User: The target is a periplasmic heavy metal sensor from Sulfurimonas, possibly just one domain of it.

Target sequence: MKKTLLTLLTATMLLTGVSTLLNANQGDKAAKPFLIQGKLPHLTMMVKILWDDEDLALTPEQKTKLLTIRKHTMGTAKTLKIQIIKLENEVVKRSNENAKPASLKALVDDIAKLRAEATMVHLDCIYDTRMILSEDQLYVVE

The starting design is a 69-residue minibinder: SEEEFEEAMEMLEEMMRWMKRHKGSMSKEKALRMFERFIEEVEEDVSEEELEILAFYFLQFYNDLFSNQ

Predicted complex (target, then binder):
Amino acid sequence: MKKTLLTLLTATMLLTGVSTLLNANQGDKAAKPFLIQGKLPHLTMMVKILWDDEDLALTPEQKTKLLTIRKHTMGTAKTLKIQIIKLENEVVKRSNENAKPASLKALVDDIAKLRAEATMVHLDCIYDTRMILSEDQLYVVE
Amino acid sequence: SEEEFEEAMEMLEEMMRWMKRHKGSMSKEKALRMFERFIEEVEEDVSEEELEILAFYFLQFYNDLFSNQ
């Protein structure tokens, strides 16, 4: 076990301030209007957590293909997140300046389009990953 | 960012659901190793403070998962 992980777990158990932060996060979270929220699997993450699992038994060829999908997916997702954050910040700024809502529509439409693209990136990643894995492997990871 | 932390929390919950489904073959050592790999996946996207929050949630789950052994 990495020293960093052990240190993090030990420090967390001893910290009194974590309860205050966790309460703020739990009490302040509201459902965000994403296109698909909390229902799509993080299949690539689960495959990476189980990378060397004996029951999953990834082959070297599968690992190479999965790392390629991961690199492309993460790169595209990063670009989309940067664009979404920029536009959302502009909407918030103009709203705080009492802009008429109709004047914000083009920005909101652009955000919706970018979030749809991010959703498609996630769906493509899930599909491509499933096409690489066998039915038996999918049963293990899913 | 807040969005990256929310995604990391969803990923943590997915991993914990998997551990619960596979409780019969789960050792404490395997669970901690899986959490270490989870941290490797998210550590560049979230702050150190946010990592401590994720670790706190995982420890609560971990203690519950093994409380009746």

Where does it sit?

Reply: Its three helices lie against a largely helical site. Helices 1 and 2 meet the target's H42, M45, M46, I49 and L50, with charged residues nearby, while helix 3 faces the target's N-terminal stretch. All structures here are computed, and each effect on binding comes from a calculated assessment of the interface, not an experiment.

User: What happens when the binder takes M15I and L59V?

Reply: Predicted affinity is about unchanged, so the start remains the current lead. In helix 1, I15 keeps methionine's contact with target I49 and adds M45. In helix 3, the shorter V59 loses target L9 and M13. The effects may cancel, or both may be small.

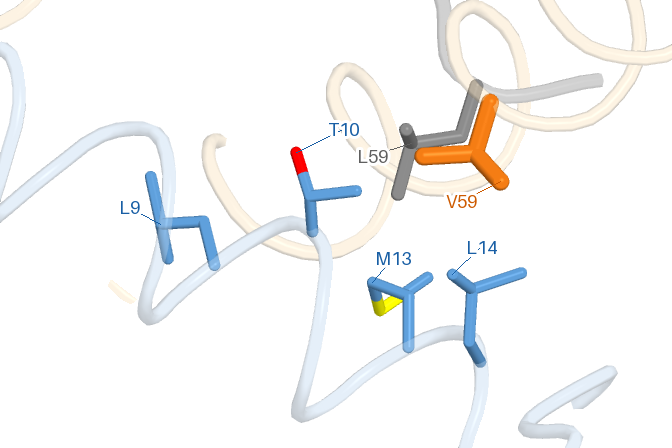
L59V is shown near target L9, T10, M13 and L14, with the old side chain gray, the new one orange and target residues blue. Here and below, any dashes link polar atoms that lie close in one sampled model; the text follows the consensus of the predictions, so the two can differ.

User: And E36V, in helix 2?

Reply: This candidate is a poorer predicted binder. E36 hydrogen-bonds to the backbone of target K2 and rests against K2 and L5. Valine's side chain cannot form that bond and finds no lasting partner. The binder also shifts, so the cost may not be purely local.

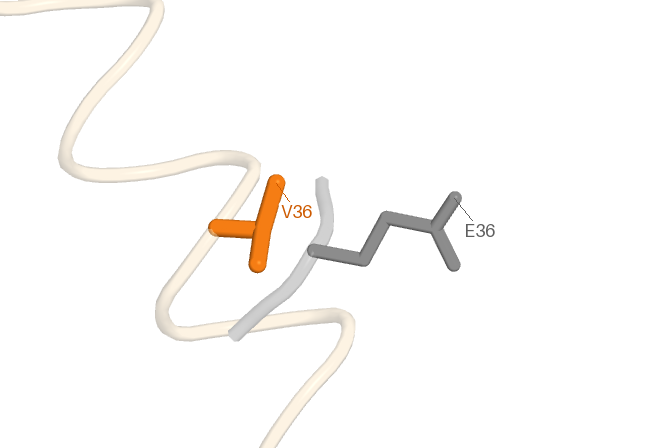
E36V is shown with the old binder overlaid on the new pose and no target residue close enough to draw.

User: What about R37W next door?

Reply: The calculation disfavors it. Arginine lies against target I49 and forms a salt bridge with D52. With tryptophan, the model cannot place the binder reliably, plausibly because a rigid, neutral ring cannot replace a flexible, charged chain.

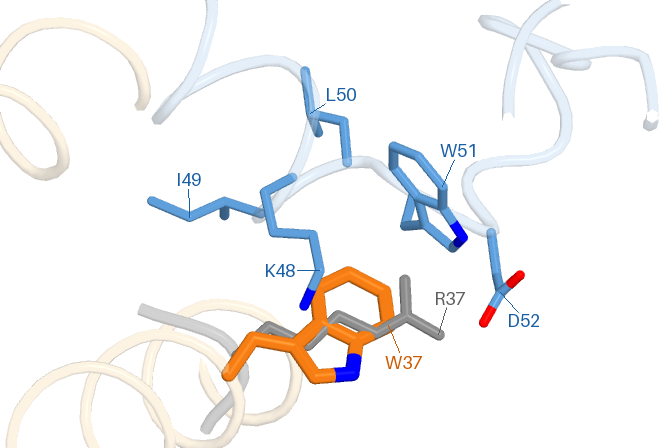
R37W is shown beside target K48, I49, L50, W51 and D52.

User: How do E49M, L51Y and E52L fare together in helix 3?

Reply: They come out about level, and are not kept. Binder position 49 stays out of contact. Positions 51 and 52 originally only graze the target; now Y51 hydrogen-bonds to its T7, and L52 meets T10 and L14. Helix 2 loses contacts with target K2 and L5 as the binder moves, perhaps offsetting those gains.

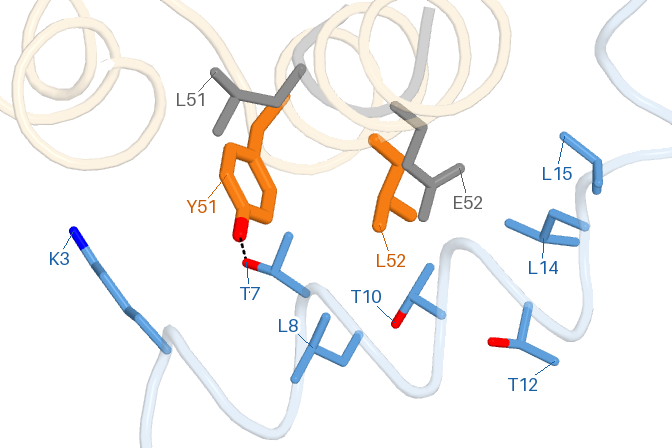
E52L and L51Y are shown near target T7, L8, T10 and L14.

User: Suppose the changes are E6A, E10D and Y57E.

Reply: The prediction hardly moves, and the start is still the current lead. A6 gives up a faint contact with target K29, D10 skims H42 as glutamate does, and position 57 trades target L22 for L9. In the shifted pose, binder E4 gains a salt bridge to target K81 while helix 2 loses N-terminal contacts.

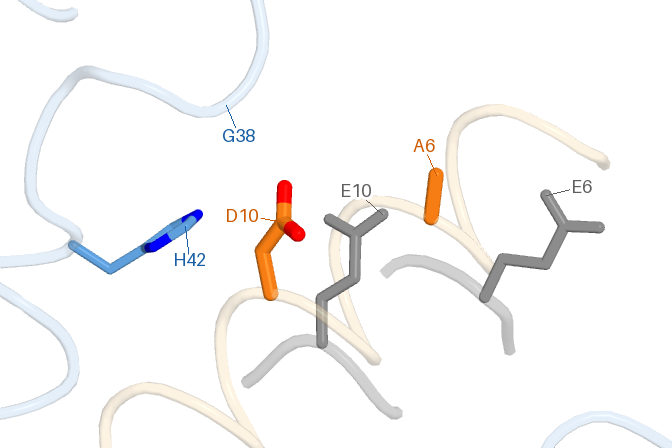
E10D and E6A are shown with target G38 and H42, the old binder overlaid on the new pose.

User: What if E6A is paired with L59Q?

Reply: Predicted affinity increases, making this the current lead. A6 brushes target K32 instead of K29, and Q59 only skims L9, where leucine presses against L9 and M13. Those light contacts do not explain the gain. Elsewhere, binder E4 pairs with target K81 and binder E41 meets target M45, which may help, but neither change can be credited alone.

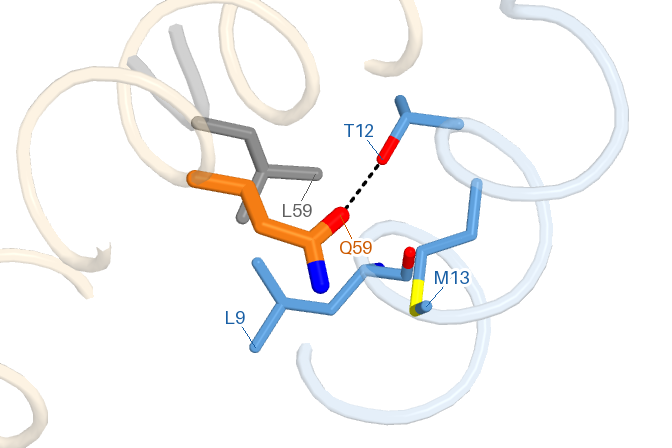
L59Q is shown beside target L9, T12 and M13.

User: On that background, what does M15I do alone?

Reply: It comes out behind in the prediction. Isoleucine again touches target M45 as well as I49, but the binder moves, losing the contacts of its E3, E14 and E41 with target R115, P41 and M45, respectively. An added local contact may not repay disruption elsewhere.

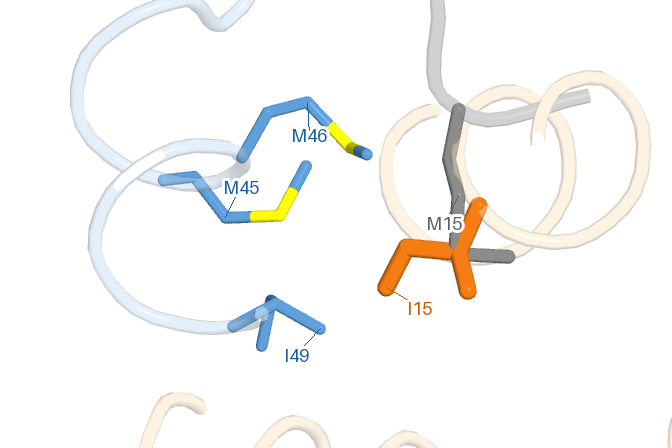
M15I is shown with target M45, M46 and I49.

User: How about E41D in helix 2?

Reply: By the model, this candidate is less likely to bind. Aspartate keeps the salt bridge to target R70 and adds one to K48, but loses glutamate's contact with M45. Helix 1 also loses its bridges to target R115 and K81. Side-chain length seems to matter here, beyond charge.

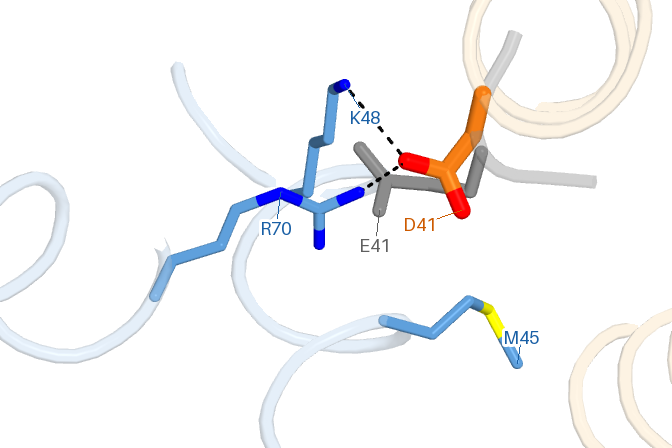
E41D is shown among target M45, K48 and R70.

User: What comes of A6Q, A55Y and Q59Y?

Reply: Predicted affinity decreases. Q6 and Y59 lose their predecessors' light contacts with target K32 and L9, while position 55 moves from target L8 to T7. The binder shifts, and its E3 and E41 let go of target R115 and M45. No single change can be blamed.

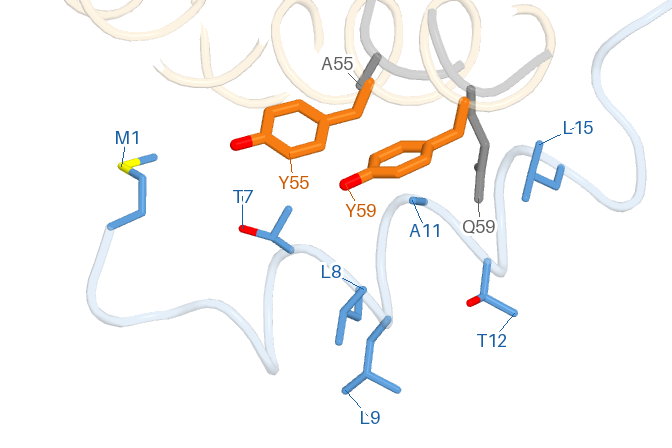
Q59Y and A55Y are shown near target T7, L8, L9 and T12.

User: And E2P, E14I and Q59H?

Reply: This set is disfavored by the calculation. P2 loses a salt bridge to target K29, while H59 reaches target T10 and L14. I14 still lies against target H42 and M46 and adds M45, but loses P41 and glutamate's hydrogen bonds to H42. That polar loss is one possible cause, alongside a shifted pose.

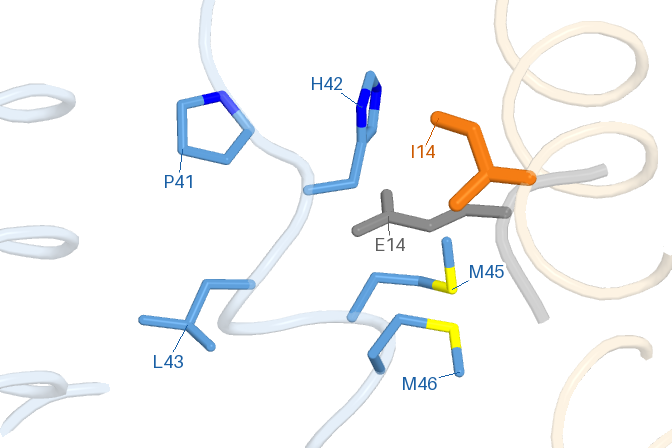
E14I is shown with target P41, H42, M45 and M46.

User: What does E7L do in helix 1?

Reply: It gives a better predicted binder and becomes the current lead. Glutamate here only grazes target K32 and H42, whereas leucine settles against H42. Binder E10 now hydrogen-bonds to target H42 and the G38 backbone, although binder E14 loses its bond to the H42 side chain. The nonpolar leucine may seat the helix better around that histidine.

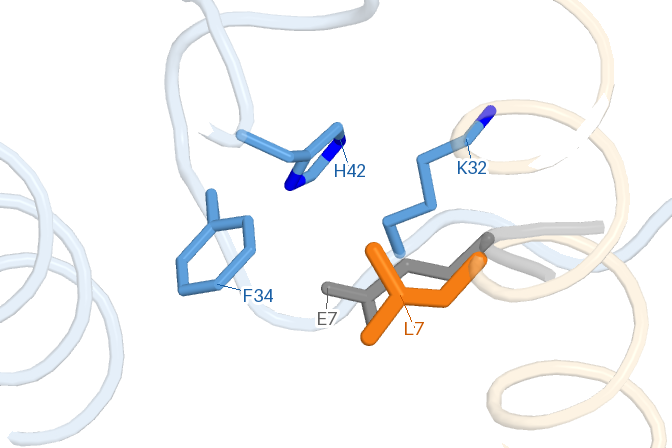
E7L is shown beside target K32, F34 and H42.

User: How does the pair R21Y and F35H compare?

Reply: The calculation finds little difference, so neither is carried forward. Y21 trades arginine's hydrogen bond to the backbone of target E142 for a glancing contact with Y139, and H35 loses phenylalanine's contact with target L5. Both original contacts appear dispensable.

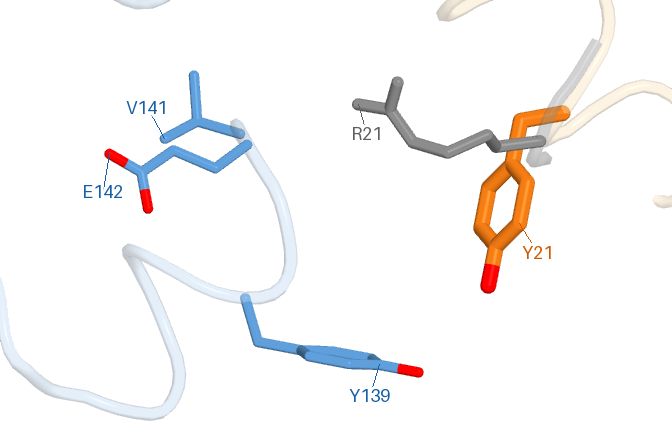
R21Y is shown near target Y139, V141 and E142.

User: What about L7I, E10R and E14Q, all in helix 1?

Reply: Predicted affinity decreases sharply. I7 leaves target H42 for Q37. R10 keeps the bond to the target's G38 backbone but loses H42 and K32, and Q14 loses P41 and the bond to the H42 backbone. The binder also moves. Disturbing this whole cluster around the histidine probably explains the drop, though individual shares are unknown.

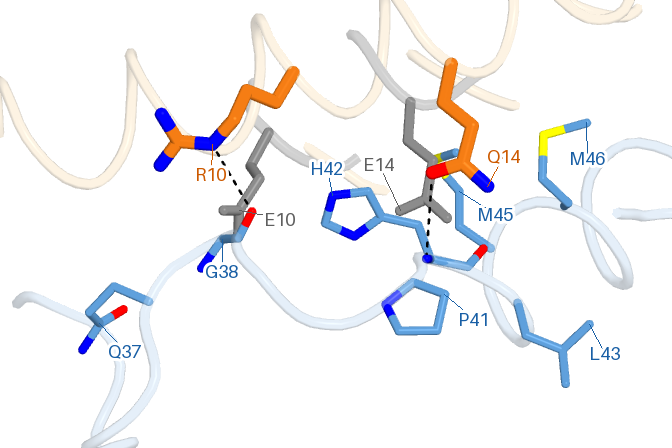
E14Q and E10R are shown with target Q37, G38, P41, H42 and M46.

User: And the combination E4Y, M15V and A55Y?

Reply: It comes out ahead in the prediction and is now the current lead. Y4 gives up the salt bridge to target K81 but lies against both K81 and P33, and binder L7 also reaches P33 in the shifted pose. V15 moves from target I49 to M45, and Y55 from target L8 to L9. Packing around the proline may help, but the credit belongs to the group; A55Y also appears in a disfavored candidate.

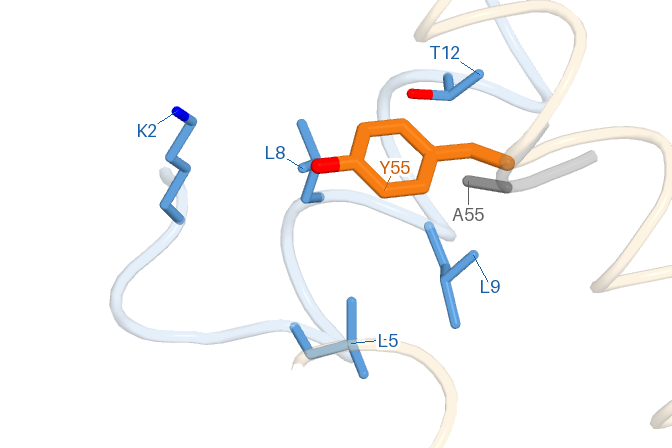
A55Y is shown near target L5, L8, L9 and T12.

User: What happens with W18I in helix 1?

Reply: The candidate is far less likely to bind, by the model. Tryptophan spans target M46, L50 and V141 and hydrogen-bonds to the V140 backbone. Isoleucine touches only M46 and E142, and binder Y4 and L7 lose target P33. The smaller side chain probably cannot cover this hydrophobic patch, and it lacks the ring's hydrogen-bond donor.

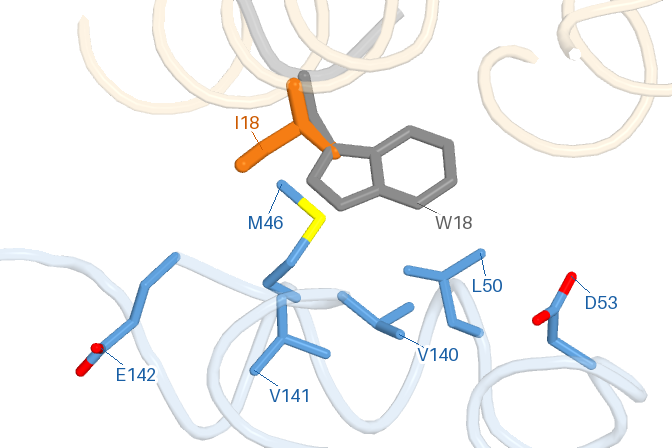
W18I is shown with target M46, L50, V140, V141 and E142.

User: And V15D with E43D?

Reply: The calculation strongly disfavors them. Beforehand, V15 rests on target M45 and helix 2's E43 pairs with target K2; afterward, there is no dependable binding pose. A charge against a hydrophobic surface is the likelier culprit, but the shortened acid at 43 may contribute.

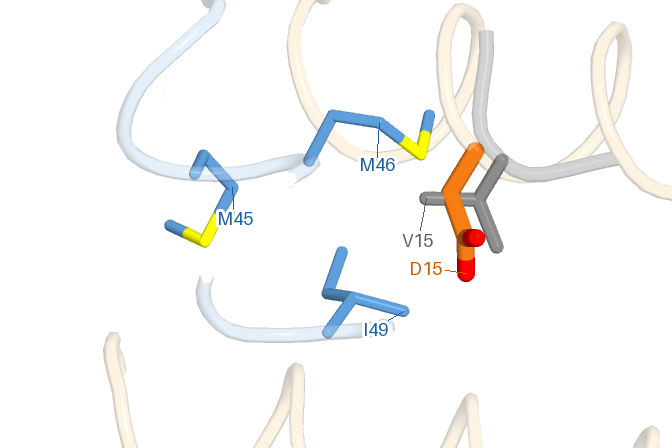
V15D is shown beside target M45, M46 and I49.

User: Which design is best overall, and what does this target want?

Reply: The best carries E4Y, E6A, E7L, M15V, A55Y and L59Q. It is a far better predicted binder than the start, with a confidently modelled interface.

Final sequence: SEEYFALAMEMLEEVMRWMKRHKGSMSKEKALRMFERFIEEVEEDVSEEELEILYFYFQQFYNDLFSNQ

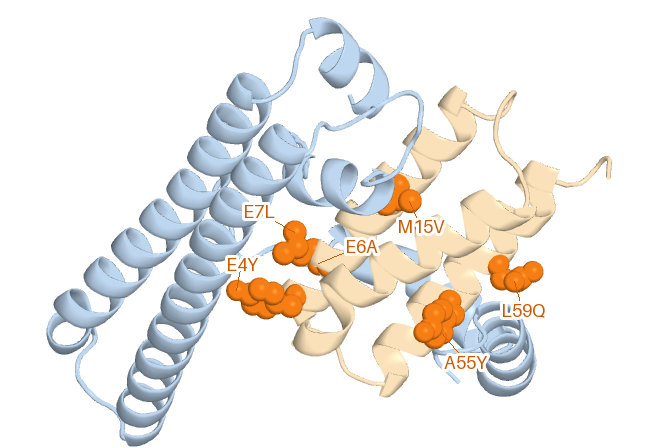
The whole final complex is shown with the target pale blue, the binder pale orange and side chains differing from the start as orange spheres.

The predictions favor an interface carried by helices 1 and 2. Single changes support a large aromatic, W18, on the target's M46, L50 and V141 patch, and leucine over glutamate at binder position 7, near target P33, F34 and H42. They also support binder R37 opposite target D52, and the full length of E41 reaching target M45 and R70.

Grouped changes more tentatively favor binder E10 and E14 around target H42, Y4 against target P33 and K81, and a small nonpolar V15 on target M45. Helix 3 offers no equally clear rule.

The calculations argue against replacing W18 with a smaller aliphatic residue, putting a bulky ring at 37, shortening E41, placing valine at 36 or reworking the cluster around target H42. Isoleucine at 15 shows no benefit, and an acid there looks risky.